The target is an XRE family transcriptional regulator from Clostridium perfringens.

Target sequence: MIMKINNKEYIDKVNELRMLRKRLKLSLKQVGENLNISRSALSQFEAFRATLSNENIKKYERLLEKIQTYR

Starting nanobody, numbered sequentially along the chain: EVQLQASGGGFVQPGGSLRLSCAASGATLSNYSPGWFRQAPGKEREFVSAILRLGPILHYYADSVKGRFTISRDNSKNTVYLQMNSLRAEDTATYYCAWQDSIGLGGGRFYWGQGTQVTVSS

Backbone model:
């Protein structure tokens, strides 16, 4: 199992993204389709079993921020 | 100047259907993320549905309307639609269309249309 357990900022960011996704009622499938990332890769990312590129993490954050402007 | 005109509201029985339209002038729909909102008397305006343009297109719905409402658009007519099926009394509200500038990240400016009344009653 690969984890980035020595970076509190990273862990906080992943948890924030997961909680916001759930609050916005977005499935991993919906996010993955929009970001062109597999549902499995996103699931592993949110479970701290794998990471995404910095570019994809930023795209995930930007997607959620945009959706929030509607809610 | 961006101008939005919503239409298609009316009176309908529970279980019925309505289709709302929102046409724009002064802006090209393909550059925006359009959405629908509604407001019942005495309540805050609430989100209904949107087409978000952040990479691939995402059709997004409030839980209360999922499976009953469908948002769509026709870029050639510069128009956004909301097909409302299986309507319930709780769907009674003034419906507003709004288009958000989707070119940048974060909060873009919203342009709002005039509301159209939807009343669902026996």
């Amino acid at each position: 199992m690969i984890m980035k357990i020595n970076n509190k900022e990273y862990i906080d960011k992943v948890n924030e993204l997961r909680m916001l996704r759930k609050r916005l009622k977005l499935s991993l499938k919906q996010v993955g389709e929009n970001l062109n990332i597999s549902r499995s890769a996103l699931s592993q990312f949110e479970a701290f079993r794998a990471t995404l590129s910095n570019e994809n993490i930023k795209k995930y954050e930007r997607l959620l921020e945009k959706i929030q402007t509607y809610r | 100047e961006v101008q939005l005109q919503a239409s298609g509201g009316g009176f309908v029985q529970p279980g019925g259907s309505l289709r709302l339209s929102c046409a724009a002038s002064g802006a090209t729909l393909s550059n925006y993320s359009p959405g629908w909102f509604r407001q019942a008397p005495g309540k805050e305006r609430e989100f209904v549905s949107a087409i978000l343009r952040l990479g691939p297109i995402l059709h997004y719905y409030a839980d209360s309307v999922k499976g009953r409402f469908t948002i769509s658009r026709d870029n050639s007519k510069n128009t956004v639609y909301l097909q409302m099926n299986s309507l319930r009394a709780e769907d009674t509200a003034t419906y507003y269309c709004a288009w958000q500038d989707s070119i940048g990240l974060g909060g873009g400016r919203f342009y709002w249309g005039q509301g159209t009344q939807v009343t669902v009653s026996s």

All structures and outcomes described here are computational predictions, and none has been measured in the laboratory.

The first round makes Gly55Asp in the nanobody's CDR2, and predicted affinity decreases. Neither the starting design nor the variant settles into a reliable position on the target, so there are no contacts to explain the difference. The starting sequence remains the working design.

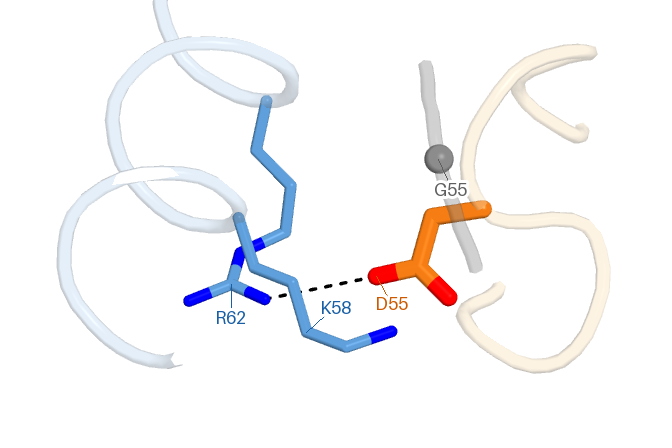
Gly55Asp near target Lys58 and Arg62, with the old binder laid onto the new pose, the old side chain in gray, the new one in orange and target residues in blue. In every panel, a dashed line is a polar contact in that particular model; the description keeps to bonds found in a majority of the models.

Round 2 combines Leu58Val in CDR2 with Gly106His and Phe110Thr in CDR3. Predicted binding is reduced. The nanobody's placement is still uncertain, so the loss cannot be traced to any contact, and all three are dropped.

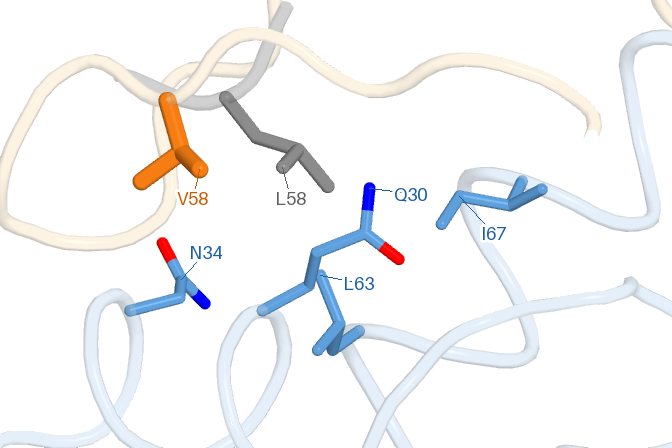
Leu58Val with target Gln30, Asn34, Leu63 and Ile67.

With Pro56Arg in CDR2, round 3 increases predicted affinity. A well-defined complex now appears, in which Arg56 lies against target Asn34 and Asn36 and hydrogen bonds to Asn34, including backbone to backbone. Proline has no amide hydrogen and restricts the shape of the chain, so removing it may matter as much as adding arginine. The working design takes on Arg56.

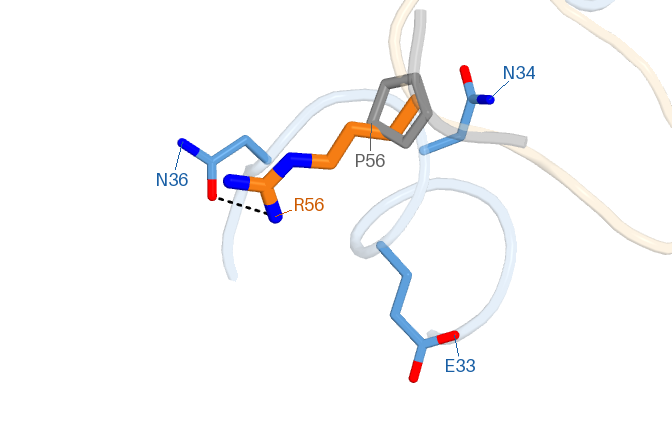
Pro56Arg with target Glu33, Asn34 and Asn36.

Round 4 tries Asp101Ser in CDR3, leaving predicted binding essentially unchanged. Either residue hydrogen bonds to target Lys66 through its backbone, which suggests that the acidic side chain adds little. Asp101 stays.

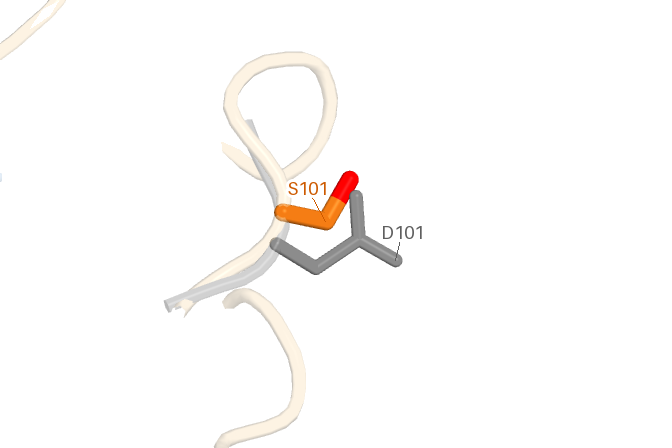
Asp101Ser, with no target residue close enough to be drawn.

In round 5, Leu52Ile in CDR2 is computed to be strongly favorable. Both side chains rest against target Ile67 and Tyr70, so the contacts alone do not explain so large a gain. Isoleucine branches closer to the backbone, and may fit this hydrophobic patch better or steady the loop. Ile52 joins the working design.

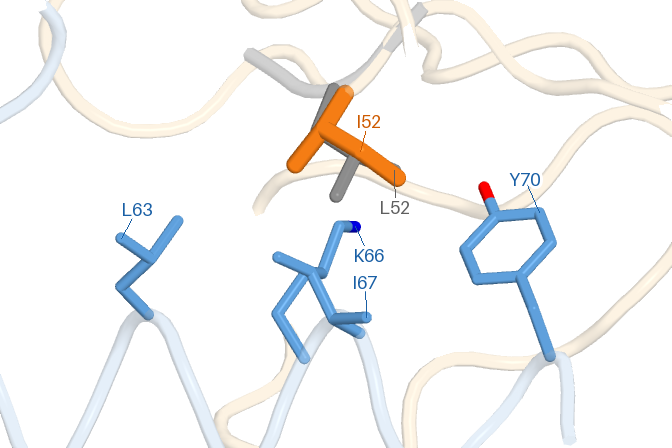
Leu52Ile with target Leu63, Lys66, Ile67 and Tyr70.

Round 6 introduces Ile52Phe, Leu58Phe and Gly106Leu, and predicted affinity decreases sharply. Phe52 adds target Lys66 to its neighbors, Phe58 moves from target Gln30 to Asn34, Leu63 and Ile67, and Leu106 meets target Glu65, which glycine only grazed. Meanwhile the binder's Arg56 loses its hold on target Asn36, and its Leu54 shifts from target Arg62 to Leu63. Two rings converging on Ile67 may crowd CDR2, though no single mutation can be blamed. None is kept.

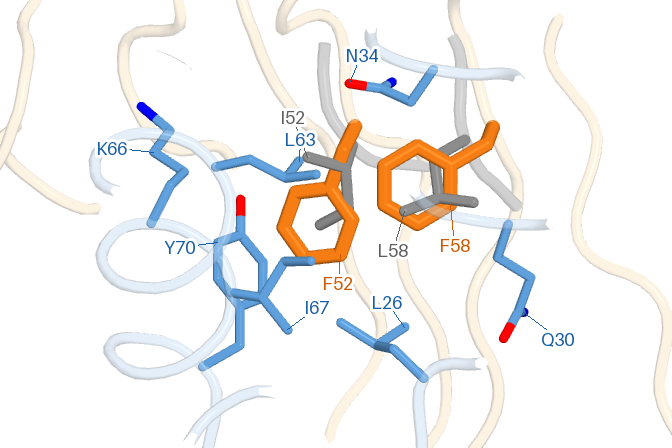
Leu58Phe and Ile52Phe with target Gln30, Asn34, Leu63, Lys66, Ile67 and Tyr70.

Leu54Ile, Gly55Asp and Gln100Leu come together in round 7, and the combination is computed to be unfavorable. In CDR2, Ile54 spreads across target Asn34, Leu35, Lys59, Arg62 and Leu63, while Asp55 gains a salt bridge to target Lys59 and a backbone hydrogen bond with Asn34. In CDR3, however, Leu100 cannot make the glutamine's hydrogen bonds to target Lys66, Thr69 and Tyr70, and the binder's Asp101 loses its backbone bond to Lys66. The losses seem to outweigh the gains, and the working design stands.

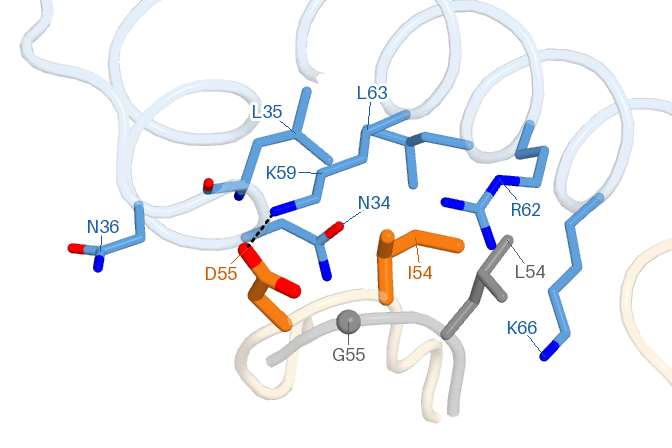
Leu54Ile and Gly55Asp with target Asn34, Leu35, Lys59, Arg62 and Leu63.

Round 8 makes Gln100Leu alone, and predicted binding is reduced. Leucine touches target Lys66, Thr69 and Tyr70, but the glutamine's hydrogen bonds and the backbone bond from the binder's Asp101 vanish as before. This site appears to prefer a side chain that can satisfy its polar groups, and this mutation could account for the previous round's decline. Gln100 is retained.

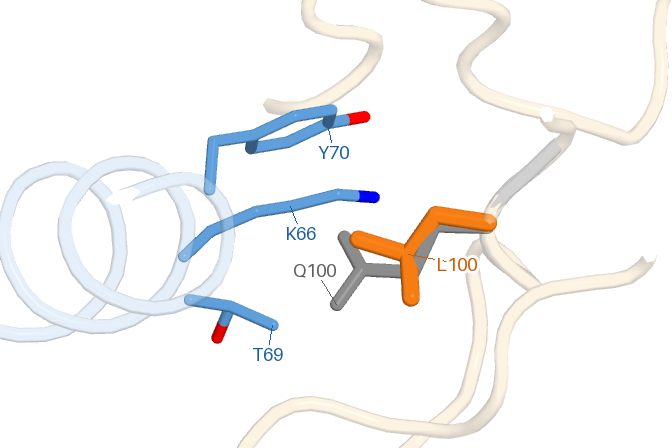
Gln100Leu with target Lys66, Thr69 and Tyr70.

Gly108Leu in CDR3, the mutation of round 9, is computed to be about neutral. Glycine had no lasting contact, whereas leucine reaches target Lys66 and Thr69. The binder's Gln100 gives up its hydrogen bond to target Tyr70, perhaps offsetting the added packing. The mutation is not adopted.

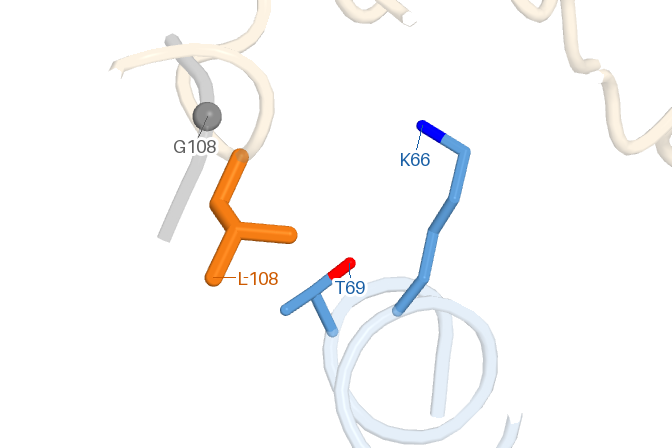
Gly108Leu with target Lys66 and Thr69.

Round 10 brings Leu58Asn, Gln100Ser and Asp101Trp, with a large decrease in predicted affinity. The variant can no longer be placed reliably. Leu58 had leaned on target Gln30, Gln100 had bonded to target Lys66, Thr69 and Tyr70, and Asp101 had held Lys66 through its backbone. Serine may be too short to replace glutamine, and tryptophan may distort CDR3, but the effects cannot be separated. All three are discarded.

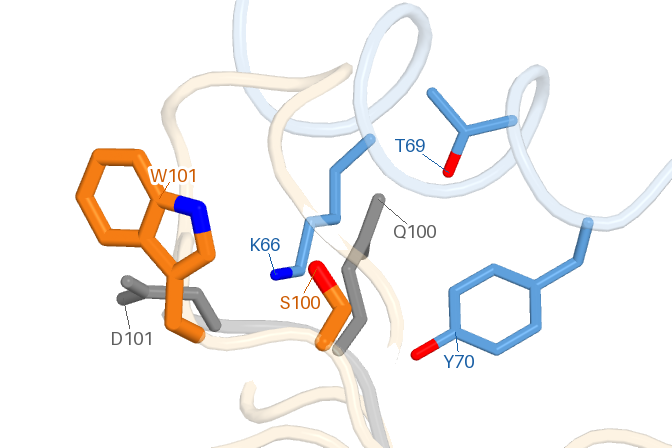
Gln100Ser and Asp101Trp with target Lys66, Thr69 and Tyr70, the variant laid onto the earlier design's pose.

Round 11 joins Ser33Asp in CDR1 to Arg53Thr and Leu54Ile in CDR2. Predicted binding is improved. Asp33 keeps the serine's backbone hydrogen bond to target Tyr70 and adds a salt bridge to target Lys66. Position 53 has no persistent contact before or after, Ile54 keeps the leucine's partners (target Asn34, Arg62 and Lys66), and the binder's Gln100 loses its bond to Tyr70. The salt bridge is a plausible source of the gain, though shedding an arginine near this basic surface could also help. All three enter the working design.

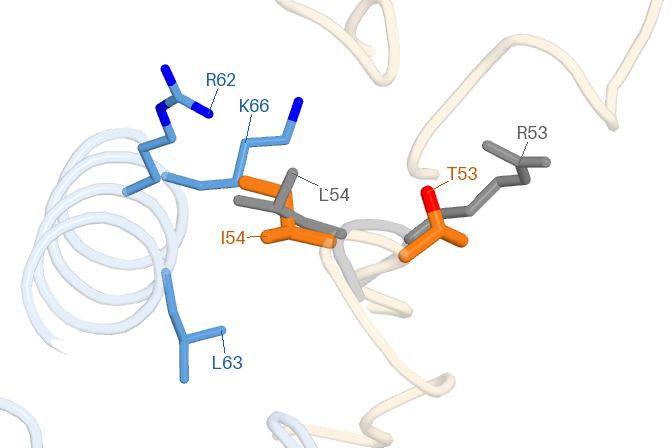
Leu54Ile and Arg53Thr with target Arg62, Leu63 and Lys66.

For Gly55Asp, Ile57Pro and Gly108Leu in round 12, predicted affinity increases. Where glycine only brushed target Asn34, Asp55 bonds to it backbone to backbone, contacts target Leu35 and forms a salt bridge with Lys59. Position 57 stays at the fringe, and Leu108 meets target Thr69. Nearby, a backbone bond to Asn34 passes from the binder's Ile54 to Ile52, and Ile54 settles against Asn34 and Leu35. The binder's Arg56 loses some contact with target Asn36, and Gln100 its bond to target Lys66.

Gly55Asp was unfavorable in the starting sequence, so any benefit probably depends on CDR2 already being seated. The credit here belongs to the set, and all three are carried forward.

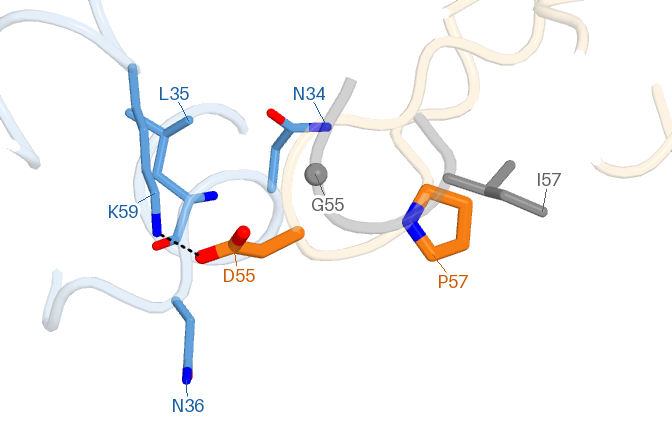
Gly55Asp and Ile57Pro with target Asn34, Leu35, Asn36 and Lys59.

Round 13 tests Gly35Trp in CDR1 with Ile52Trp and Asp55Glu, and the set is computed to be strongly unfavorable. No dependable binding position survives. Gly35 had sat just within reach of target Tyr70, Ile52 against target Lys66, Ile67 and Tyr70, and Asp55 beside target Lys59. Two tryptophans may leave too little room for Tyr70, although neither is tested alone. The working design is unaltered.

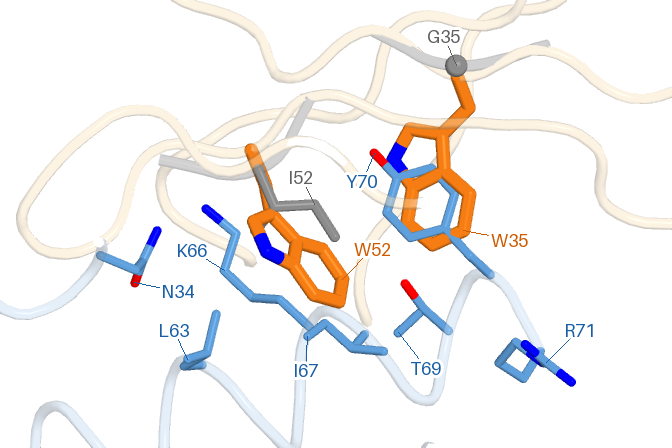
Ile52Trp and Gly35Trp with target Lys66, Ile67 and Tyr70, the variant laid onto the earlier design's pose.

After Asp55Glu, Pro57Ile and Leu58Phe in round 14, predicted binding is greatly reduced. Glu55 preserves the aspartate's contacts, salt bridge included. Ile57 loses the proline's faint touch on target Asn34, and Phe58 adds target Leu26 to Gln30 and Asn34. These small differences do not explain the drop, and the mutations are set aside.

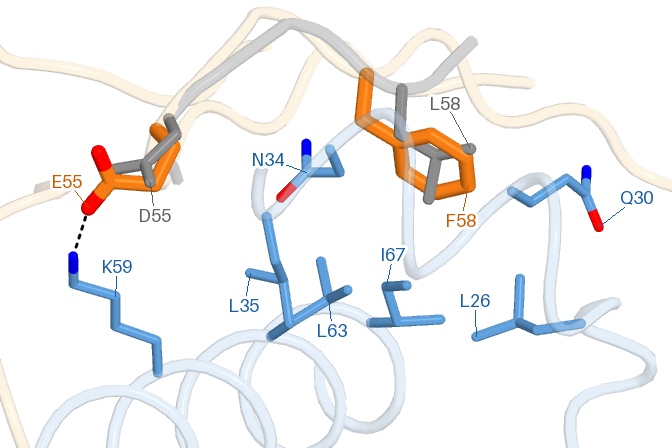
Asp55Glu and Leu58Phe with target Leu26, Gln30, Asn34, Leu35 and Lys59.

Round 15 combines Leu58Phe with Ile103Leu and Leu108Lys in CDR3. Predicted affinity decreases steeply. Phe58 extends to target Leu26 and Ile67, position 103 remains marginal near target Arg62, and Lys108 keeps the contact with target Thr69. In the binder's framework, Phe47 loses target Arg71 and Tyr60 loses its hydrogen bond to the backbone of target Leu24. Gln100 trades packing against target Tyr70 for a hydrogen bond. Every variant carrying Phe58 has fared much worse, which casts suspicion on the ring without isolating it. None of the three is kept.

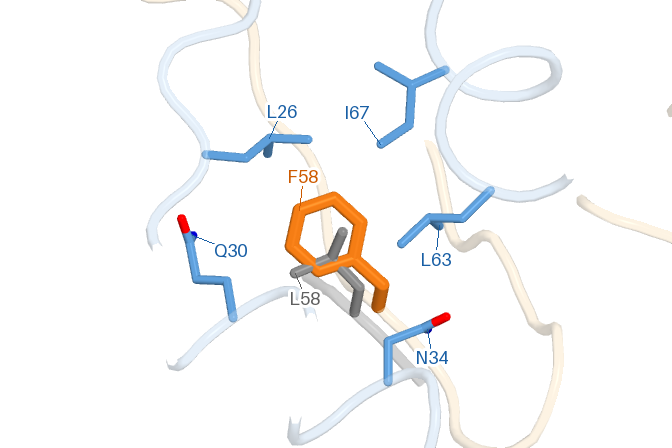
Leu58Phe with target Leu26, Gln30, Asn34, Leu63 and Ile67.

Ile52Glu, alone in round 16, causes a large decrease in predicted affinity. The complex loses its defined arrangement. Isoleucine had covered target Ile67 and Tyr70 and lain against Lys66, and burying a carboxylate there is probably too costly, even with a lysine nearby. Ile52 stays.

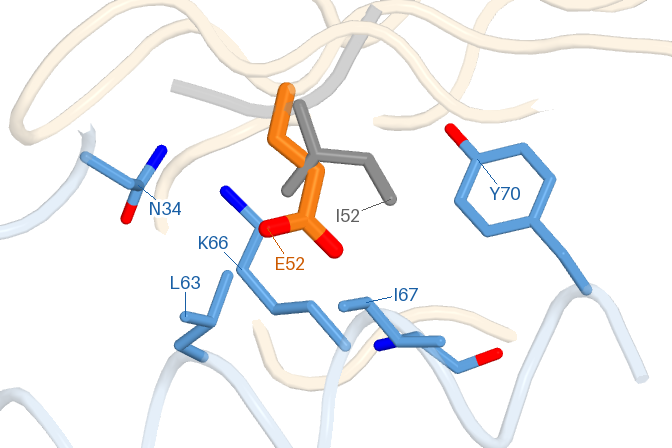
Ile52Glu with target Leu63, Lys66, Ile67 and Tyr70, the variant laid onto the earlier design's pose.

Round 17 makes Phe110Thr, and predicted binding is about the same. Threonine gives up the ring's contacts with target Thr69 and Tyr70. The binder's Gln100 and Ser102 lose bonds to target Thr69 and Lys66 respectively, while its Gly35 and Thr53 gain backbone bonds to Tyr70 and Lys66. The ring appears dispensable, perhaps because the surrounding contacts rearrange. The working design keeps Phe110.

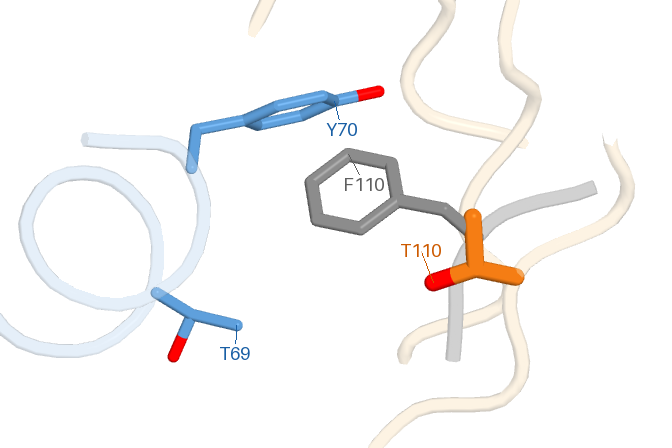
Phe110Thr with target Thr69 and Tyr70.

In round 18, Asp55Gln, Arg56Ser and Phe110Asn together leave predicted binding largely unchanged. Gln55 loses the salt bridge to target Lys59, and Ser56 loses the arginine's contacts with target Glu33 and Asn36, yet both keep their backbone bonds with Asn34. Asn110 hydrogen bonds to the backbone of target Thr69 and still touches Tyr70. Elsewhere, the binder's Gly35 and Ala98 gain backbone bonds to Tyr70, Ile52 shifts from target Ile67 to Leu63, and Tyr60 and Gln100 lose bonds to target Arg71 and Thr69. The backbone pairing may matter more than the charges at 55 and 56, though compensation is possible. The set is not adopted.

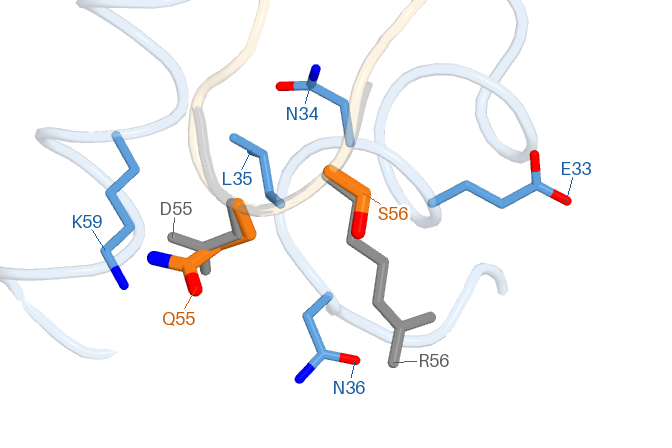
Asp55Gln and Arg56Ser with target Glu33, Asn34, Leu35, Asn36 and Lys59.

The best design overall is the one from round 12, carrying Ser33Asp, Leu52Ile, Arg53Thr, Leu54Ile, Gly55Asp, Pro56Arg, Ile57Pro and Gly108Leu. Its predicted binding is greatly improved over the start, and its interface is modelled with confidence.

Final sequence: EVQLQASGGGFVQPGGSLRLSCAASGATLSNYDPGWFRQAPGKEREFVSAIITIDRPLHYYADSVKGRFTISRDNSKNTVYLQMNSLRAEDTATYYCAWQDSIGLGGLRFYWGQGTQVTVSS

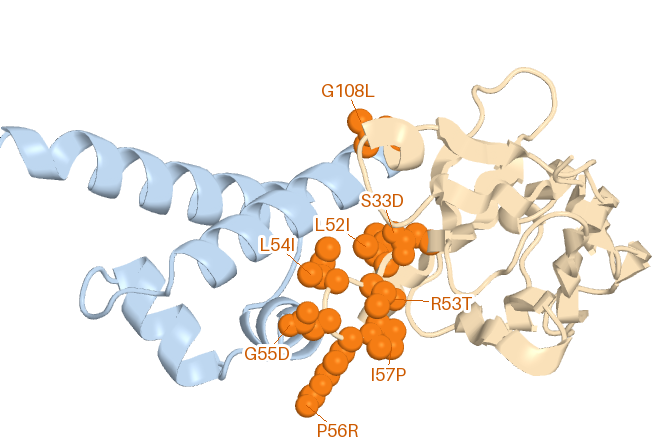
The whole final complex, with the target in pale blue, the binder in pale orange and side chains that differ from the start as orange spheres.

The predictions favor a binder that covers target Ile67 and Tyr70 with a compact hydrophobic residue, best of all isoleucine at position 52. The binder's Phe37, Phe47 and Ala50 also surround Tyr70, while its Tyr60 reaches target Leu24, Leu26, Ile67 and Arg71 and its Asp63 pairs with target Lys25, though none of these is varied. CDR2 is favored when its backbone at 55 and 56 can pair with target Asn34, with aliphatic residues at 54 and 58 on either side. Position 100 does best as glutamine, hydrogen bonding near target Thr69. Aspartates at 33 and 55 complement target Lys66 and Lys59, although both arrive within sets of mutations and the charge at 55 looks replaceable. Positions 101, 108 and 110 tolerate some change.

The predictions argue against proline at 56, glutamate at 52 and leucine at 100. On the weaker evidence of combined mutations, they also disfavor glutamate at 55 and bulky aromatics at 35, 52, 58 and 101, where touching more of the target, when it happens, brings no computed gain.